The target is a DUF2384 domain-containing protein.

Target sequence: MSAVLDFQQFAQGLQAADRPLIAPERFAAAFHLRQQDLAELAHVHRATVSAAPANVKLQQFMRDTLRVLSAAMEINPDQAQAMYWYKNTPIPEFQHRTGEQLVSAGKTEAVISYLLSIASGSTG

Starting minibinder: SKLKRGFLQVFEEFLRQLAEEGKTMNEAQFDKRALEVYELFLDDVDEVIELRAGEGEDEAELERIQREVKAEAKRMYEAAKREHRRNKGQ

Predicted starting complex, target first:
């Protein structure tokens, strides 16, 4: 089973059943986050995670996280290892911040560009 | 259709939140944030359409819904930017 198909199934499992929204409780479970952790990363009140899933800051953070994980899997198609890297590995080029910290800080596009440049640099 | 109305209801809610956030933003800040919110919604639309196509729903109908939602969302997004400029000019 290819890493791309596995990621698509993973991401689809996070969608709310009846609305075009990522379900925060499913996202938190999949990324091993407490409700408070997700709230802090997304810069929302703790109660927002359970009571207001359509909150746009929360949805943006969750979508950006998925985009970075997808980009990381271009380098390492093992999703569990890519997620571990995303959450735990400081990136020297970004002042030793992790992918998770960078997404929380609004630097999603910079991380994605970095990851894609690494993935494309091995064509030779 | 019910799927199209559901999509647009979510985007209306996103734009309501954007307008609230925008009360403390200048035009450049608002335009950047509005684009982020608009692209977030477009990504959500694409994901749901792909999910339903994978579940065997009529792909031609899904493509029509996707096209119509994106067209309306673009109009709503442009209108939100105009409204912000109008409000800040007063």
């Amino acid at each position: 089973m290819s890493a791309v198909l596995d990621f698509q199934q993973f991401a689809q499992g996070l969608q709310a059943a009846d609305r075009p929204l990522i379900a925060p409780e499913r996202f938190a479970a999949a990324f091993h986050l407490r409700q408070q952790d997700l709230a802090e990363l997304a810069h929302v009140h703790r109660a927002t995670v359970s009571a207001a899933p359509a909150n746009v800051k929360l949805q943006q953070f969750m979508r950006d996280t998925l985009r970075v994980l997808s980009a990381a899997m271009e380098i390492n198609p093992d999703q569990a290892q890519a997620m571990y890297w995303y959450k735990n590995t400081p990136i020297p080029e970004f002042q030793h911040r992790t992918g998770e910290q960078l997404v929380s800080a609004g630097k999603t596009e910079a991380v994605i560009s970095y990851l894609l440049s690494i993935a494309s640099g091995s064509t030779g | 259709s019910k799927l199209k109305r559901g999509f647009l209801q979510v985007f209306e809610e996103f734009l309501r939140q954007l307008a609230e956030e925008g009360k403390t933003m200048n035009e450049a800040q608002f335009d950047k944030r509005a684009l982020e919110v608009y692209e977030l919604f477009l990504d959500d639309v694409d994901e749901v359409i792909e999910l339903r196509a994978g579940e065997g729903e009529d792909e031609a109908e899904l493509e029509r819904i996707q096209r119509e939602v994106k067209a309306e969302a673009k109009r709503m997004y442009e209108a939100a930017k105009r409204e912000h400029r109008r409000n800040k000019g007063q």

All structures and outcomes here come from comparing computer predictions, and none has been measured.

Per the model, p.Leu40Lys + p.Asp44Ala probably lowers affinity sharply relative to the parent sequence, meaning the best design so far. On binder helix 2, Leu40 rests against target Gln59, Gln60 and Arg63, while Asp44 touches target Pro20 and forms a salt bridge with Arg63. The variant cannot be placed reliably, perhaps because it adds positive charge and removes negative charge beside that arginine.

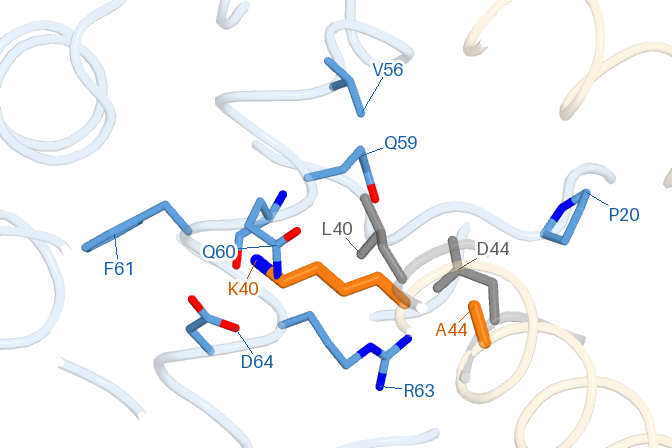
Overlay of p.Leu40Lys + p.Asp44Ala on the parent pose near target Pro20, Gln59 and Arg63, with old side chains gray, new ones orange and target residues blue. Only one of the repeated predictions is pictured each time, with dashes for its possible hydrogen bonds; the text goes by what most predictions agree on, which may be fewer bonds.

Once p.Glu21Trp + p.Leu40Phe is introduced, the predicted interaction weakens greatly, and no dependable pose remains. Binder Glu21 only grazes target Lys57, so the likelier cause is binder position 40, where a rigid ring may not fit the space leucine fills.

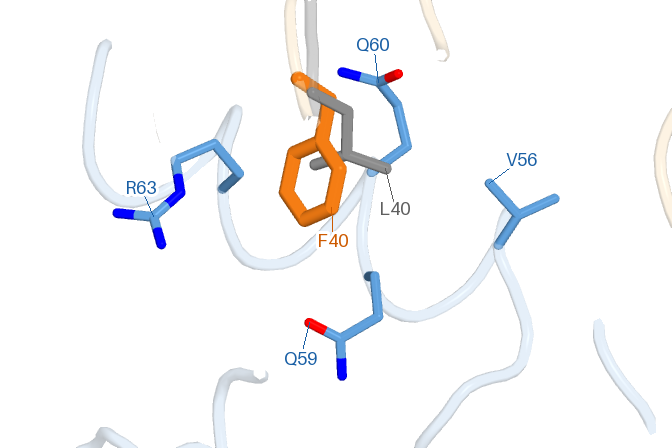
Overlay of p.Leu40Phe on the parent pose beside target Val56, Gln59, Gln60 and Arg63.

The pair p.Phe14Glu + p.Gln17Glu is worth a look, because it severely impairs predicted binding. On binder helix 1, Phe14 nestles among target Leu21, Val56 and Gln59, and Gln17 hydrogen-bonds to the backbone of target Ala54 and Val56. The variant has no convincing pose, plausibly because glutamate is costly to bury and cannot donate hydrogen bonds as glutamine does.

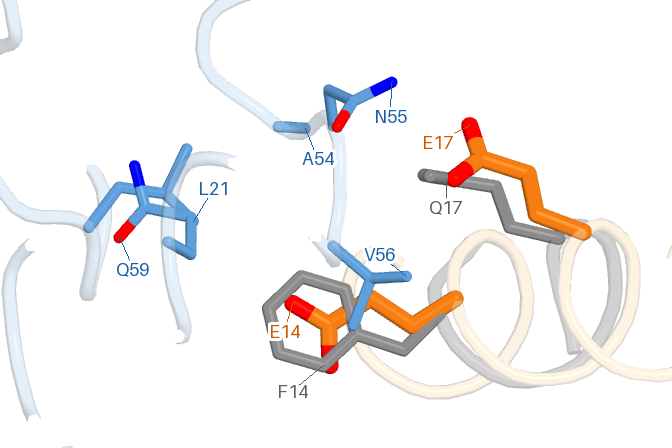
Overlay of p.Phe14Glu + p.Gln17Glu on the parent pose near target Leu21, Ala54 and Val56.

According to the model, p.Asp43Leu + p.Glu55Ala probably boosts affinity greatly. On binder helix 2, Asp43 hardly reaches target Arg63 and Arg67, whereas leucine lies against Arg67, presumably along its hydrocarbon stem. Binder Ala55 brushes target Gln12, binder Glu47 gains contact with target Arg63, and binder Asp44 leaves target Pro20. Either substitution could drive the gain, and both enter the parent sequence.

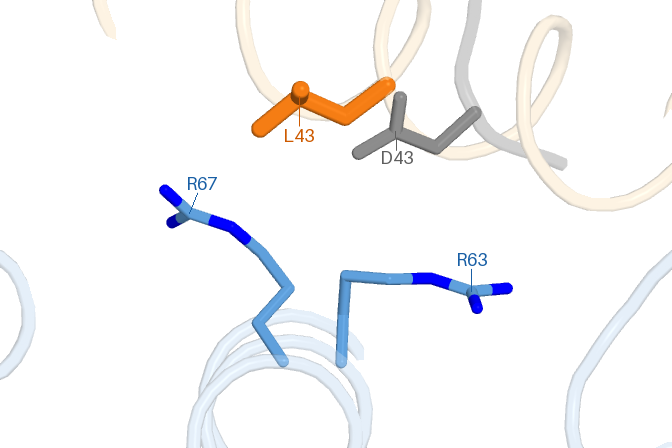
The p.Asp43Leu substitution beside target Arg63 and Arg67.

With p.Glu13His + p.Leu40Ser in place, the modelled interaction becomes much weaker and the pose uncertain. In the parent, binder Glu13 forms a salt bridge with target Arg19. Histidine lacks the charge for that, and serine is probably too small to cover the surface under binder Leu40.

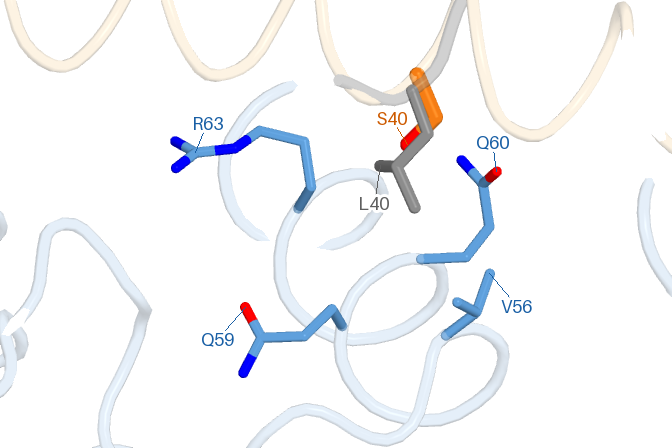
Overlay of p.Leu40Ser on the parent pose near target Gln59, Gln60 and Arg63.

The variant p.Leu43Ser + p.Asp44Asn + p.Glu47His deserves a look, because it improves predicted binding. Binder Asn44 trades the salt bridge for hydrogen bonds to target Gln59, Arg63 and the Pro20 backbone, whose carbonyl can accept one from an amide. Binder His47 touches target Gln15 and hydrogen-bonds to Arg63. These gains appear to outweigh the contacts lost between binder position 43 and target Arg67, and between binder Leu51 and target Gln12. This becomes the parent sequence.

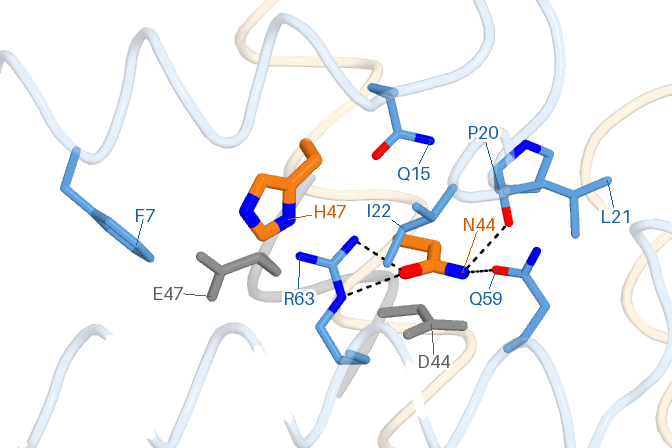
The p.Asp44Asn + p.Glu47His substitutions among target Gln15, Pro20, Gln59 and Arg63.

Per the model, p.Val10Phe + p.Leu40Ser probably cuts affinity steeply, leaving no trustworthy pose. Binder Val10 sits against target Pro20 and Leu21, where phenylalanine may be too bulky, though losing binder Leu40 could also account for the result.

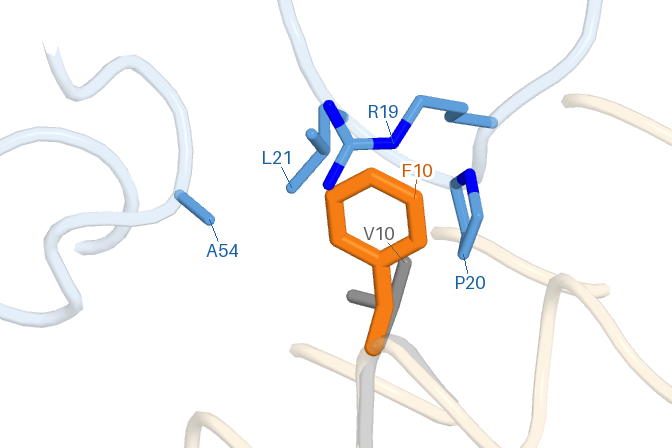
Overlay of p.Val10Phe on the parent pose near target Arg19, Pro20 and Leu21.

Once p.Gln9Glu + p.Arg16Ala is introduced, the predicted interaction strengthens greatly. Neither original helix 1 residue holds a steady contact, and afterward binder Glu9 merely skims target Arg19, so direct contacts explain little. A less positive helix may suit that arginine, which regains its salt bridge with binder Glu13. Binder Leu3 and Leu40 also pick up target Pro20 and Val56, respectively, while binder Asn44 loses its hydrogen bond to target Arg63. Both substitutions join the parent sequence.

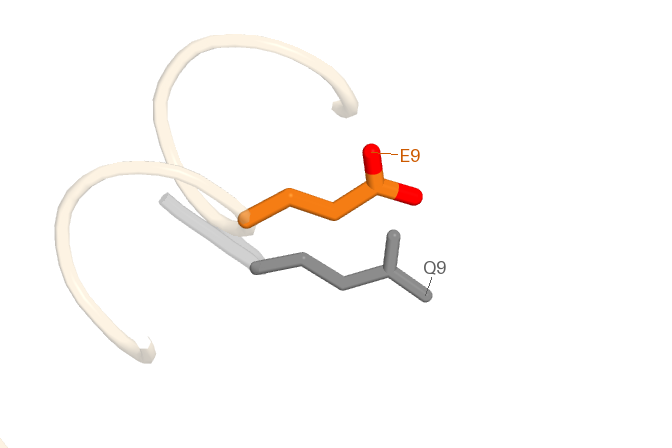
The p.Gln9Glu substitution, with no target residue near enough to draw.

The pair p.Arg33Met + p.Leu51Ala merits attention, because it badly impairs computed binding. In the current parent, binder Leu51 lies across Gln8, Ala11, Gln12 and Gln15 of the target, but the shorter alanine reaches only Gln12. That probably matters more than losing the faint touch of binder Arg33 on target Val56 and Lys57.

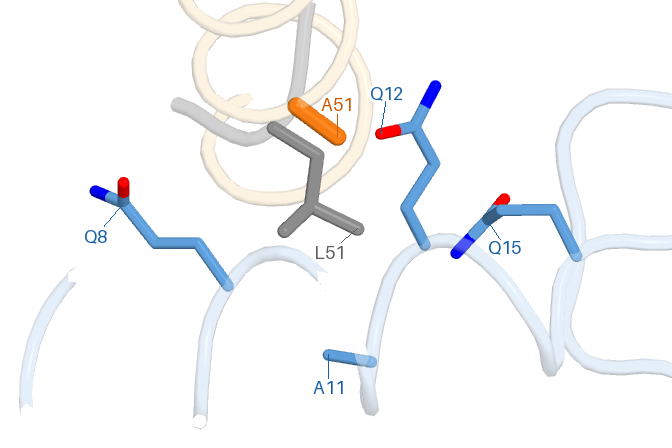
The p.Leu51Ala substitution beside target Gln8, Ala11, Gln12 and Gln15.

By the model's estimate, p.Glu9Tyr + p.Val10Glu + p.Glu13Tyr probably lowers affinity drastically, and no reliable pose emerges. The tyrosines remove negative charge near target Arg19, including the salt bridge partner, while binder Glu10 would face nonpolar target Pro20 and Leu21. Either effect could be responsible.

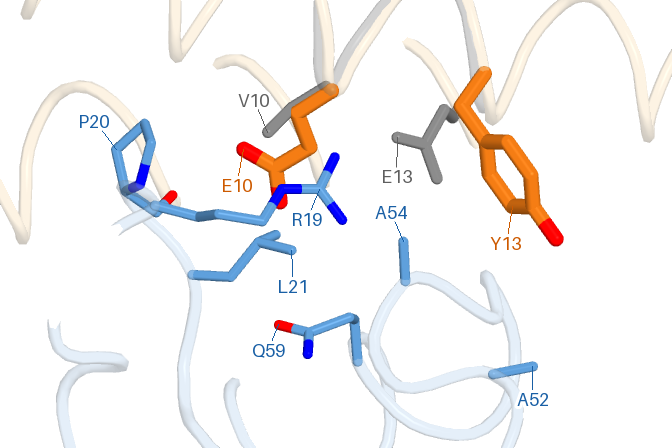
Overlay of p.Val10Glu + p.Glu13Tyr on the parent pose near target Arg19, Pro20, Leu21 and Ala54.

After p.Val10Glu + p.Leu40Tyr + p.Leu51Ile is introduced, the expected interaction is far weaker, with no clear binding mode. The binder again puts a charge by target Pro20 and Leu21, and also brings a large ring to the patch around target Val56 and Arg63. The subtler change to isoleucine cannot be judged separately.

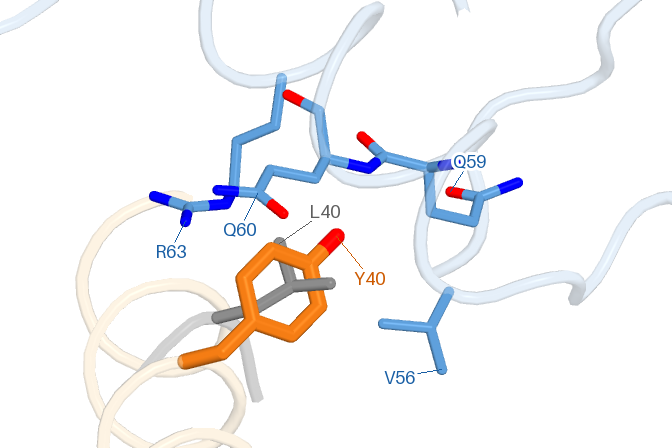
The p.Leu40Tyr substitution with target Val56, Gln59, Gln60 and Arg63.

The variant p.Phe14Ile + p.Glu36Arg + p.Leu51Met is worth examining, because it greatly reduces predicted binding. Binder Ile14 keeps target Val56 but loses Leu21 and Gln59, and binder Gln17 loses its hydrogen bonds to the target backbone, suggesting that phenylalanine helps seat helix 1. Binder Met51 only skims target Ala11 and Gln12. Binder position 36 gives up just a marginal contact with target Gln60.

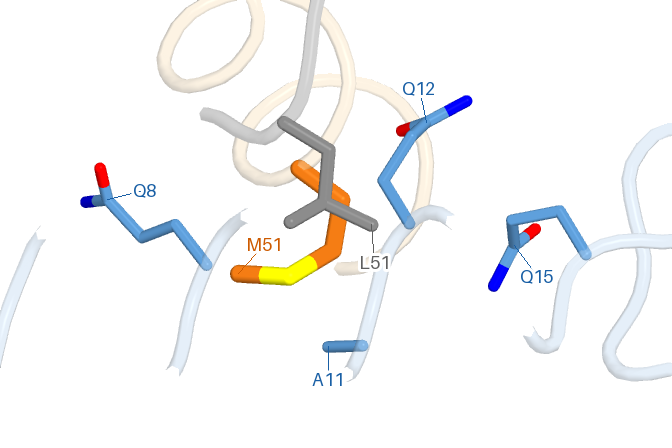
The p.Leu51Met substitution near target Gln8, Ala11, Gln12 and Gln15.

Per the model, p.Phe14His + p.Glu36Leu + p.Leu51Val probably lowers affinity by a wide margin. Binder His14 hydrogen-bonds to the backbone of target Ala54 but leaves Leu21 and Gln59, and binder Gln17 again loses its backbone partners. Binder Val51 retains only target Ala11 and Gln12, and binder Leu36 makes no lasting contact. Gains elsewhere, such as binder His47 meeting target Ile22, apparently cannot make up for the smaller side chains.

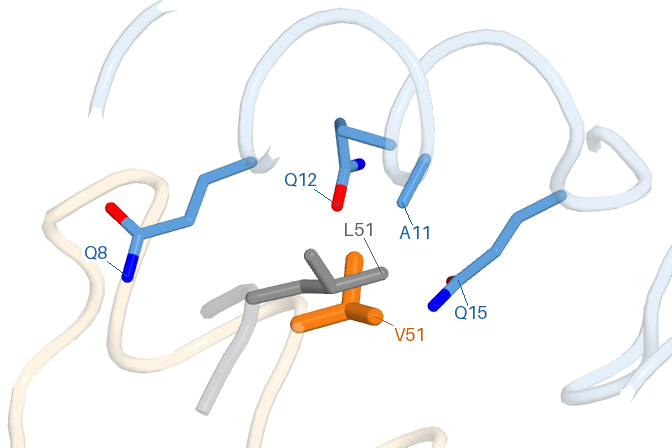
The p.Leu51Val substitution facing target Gln8, Ala11, Gln12 and Gln15.

Once p.Ser43Asp + p.His47Phe is introduced, the predicted interaction persists at about the same strength. Binder Asp43 replaces serine's hydrogen bonds to target Arg63 with a salt bridge, and binder Phe47 extends beyond that arginine to target Phe7, Ala11 and Leu66. The extra contact brings no clear net benefit, so the parent sequence stays.

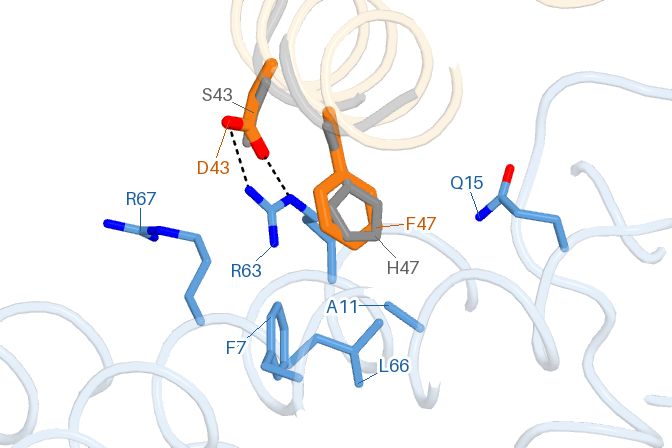
The p.Ser43Asp + p.His47Phe substitutions among target Phe7, Ala11, Arg63 and Leu66.

The pair p.Gln17Glu + p.Leu51Asp is worth a look, because it strongly impairs modelled binding. Binder Glu17 hydrogen-bonds to target Asn55 and the Val56 backbone but loses Ala54, consistent with removing a donor. Binder Asp51, short and charged, holds only target Gln12, and binder Ser43 loses its hydrogen bonds to target Arg63.

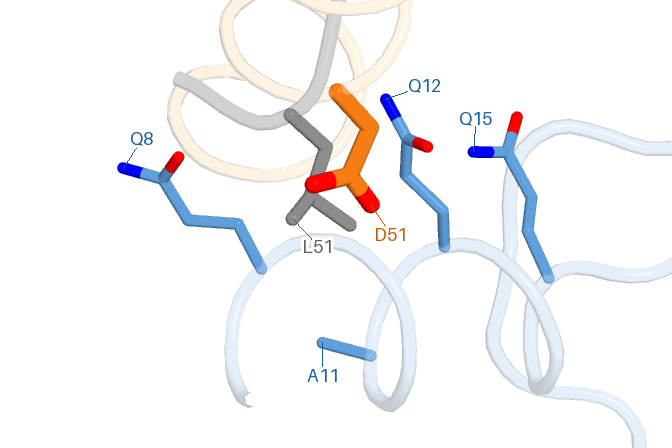
The p.Leu51Asp substitution beside target Gln8, Ala11, Gln12 and Gln15.

According to the model, p.Arg33Tyr + p.His47Trp probably lowers affinity. Binder Tyr33 remains peripheral, while Trp47 spreads over target Ala11, Gln15, Ile22, Arg63 and Leu66. Binder Leu40 loses contact with target Arg63 and binder Ser43 loses a backbone hydrogen bond to it, so the bulky indole may be disturbing its neighbours.

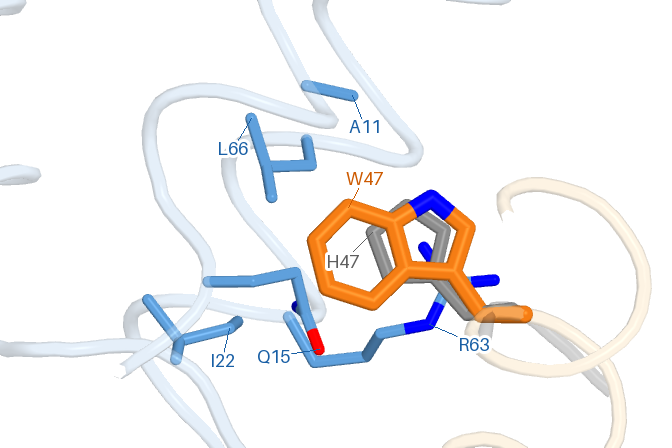
The p.His47Trp substitution among target Ala11, Gln15, Ile22, Arg63 and Leu66.

With p.His47Trp + p.Val48Asn introduced, the computed interaction weakens. Tryptophan again makes broad contact, and binder Asn48 stays on target Pro20 while adding a hydrogen bond to Gln15. However, binder Asn44 loses its bond to the target Pro20 backbone, binder Leu40 leaves target Val56, and binder Ser43 again loses its backbone bond. The new contacts seem to displace more useful ones.

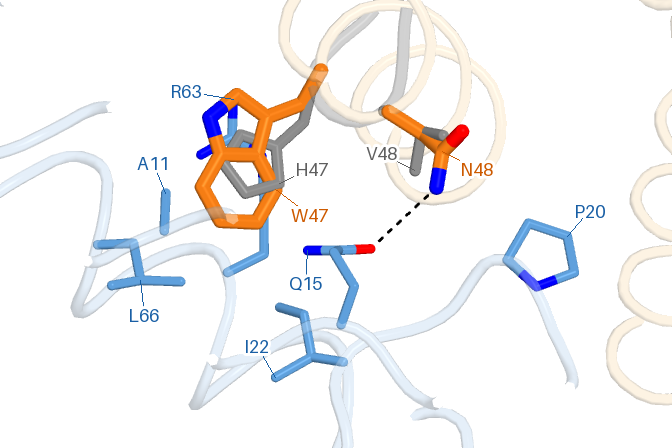
The p.His47Trp + p.Val48Asn substitutions near target Gln15, Pro20, Ile22 and Arg63.

The pair p.Glu9Thr + p.Val48Trp deserves attention, because it sharply impairs predicted binding. Binder Trp48 touches target Pro20 as valine does, but binder Leu3 loses that proline and binder Ser43 loses its hydrogen bonds to target Arg63. Despite some new contacts elsewhere, the ring may shift the fit unfavorably. Removing binder Glu9's charge near target Arg19 could also contribute.

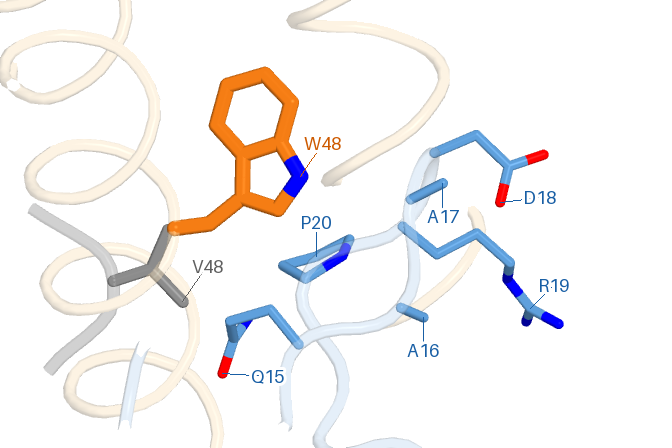
The p.Val48Trp substitution beside the target loop from Gln15 to Pro20.

The best design overall is the starting sequence with p.Gln9Glu + p.Arg16Ala + p.Asp43Ser + p.Asp44Asn + p.Glu47His + p.Glu55Ala. It has a confidently modelled interface and is predicted to bind far better than the start.

Final sequence: SKLKRGFLEVFEEFLAQLAEEGKTMNEAQFDKRALEVYELFLSNVDHVIELRAGAGEDEAELERIQREVKAEAKRMYEAAKREHRRNKGQ

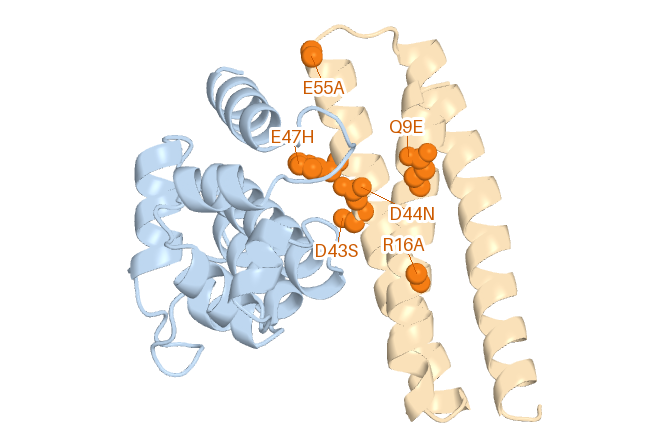
The whole final complex, with the target pale blue, the binder pale orange and side chains that differ from the start shown as orange spheres.

The predictions favor a binder with closely fitted nonpolar side chains, although substitutions always come in groups here, so each position's role is an inference. On binder helix 1, that means compact Val10 against target Pro20 and Leu21, and Phe14 against target Leu21, Val56 and Gln59. On helix 2, it means Leu40 between target Val56 and Arg63, and Leu51 across the patch around target Ala11 and Gln12. Binder Leu3, Phe7 and Val48 complete the cover around target Pro20.

Among polar residues, the predictions favor amides at binder positions 17 and 44 to hydrogen-bond with the target's loop backbones, acidic binder residues 9 and 13 near target Arg19, and binder Ser43 and His47 beside target Arg63, where aspartate with phenylalanine does about as well. They disfavor variants that put charge at binder positions 10, 14, 17, 40 or 51, replace binder Phe14, Leu40 or Leu51 even with other nonpolar residues, or place tryptophan at binder position 47 or 48.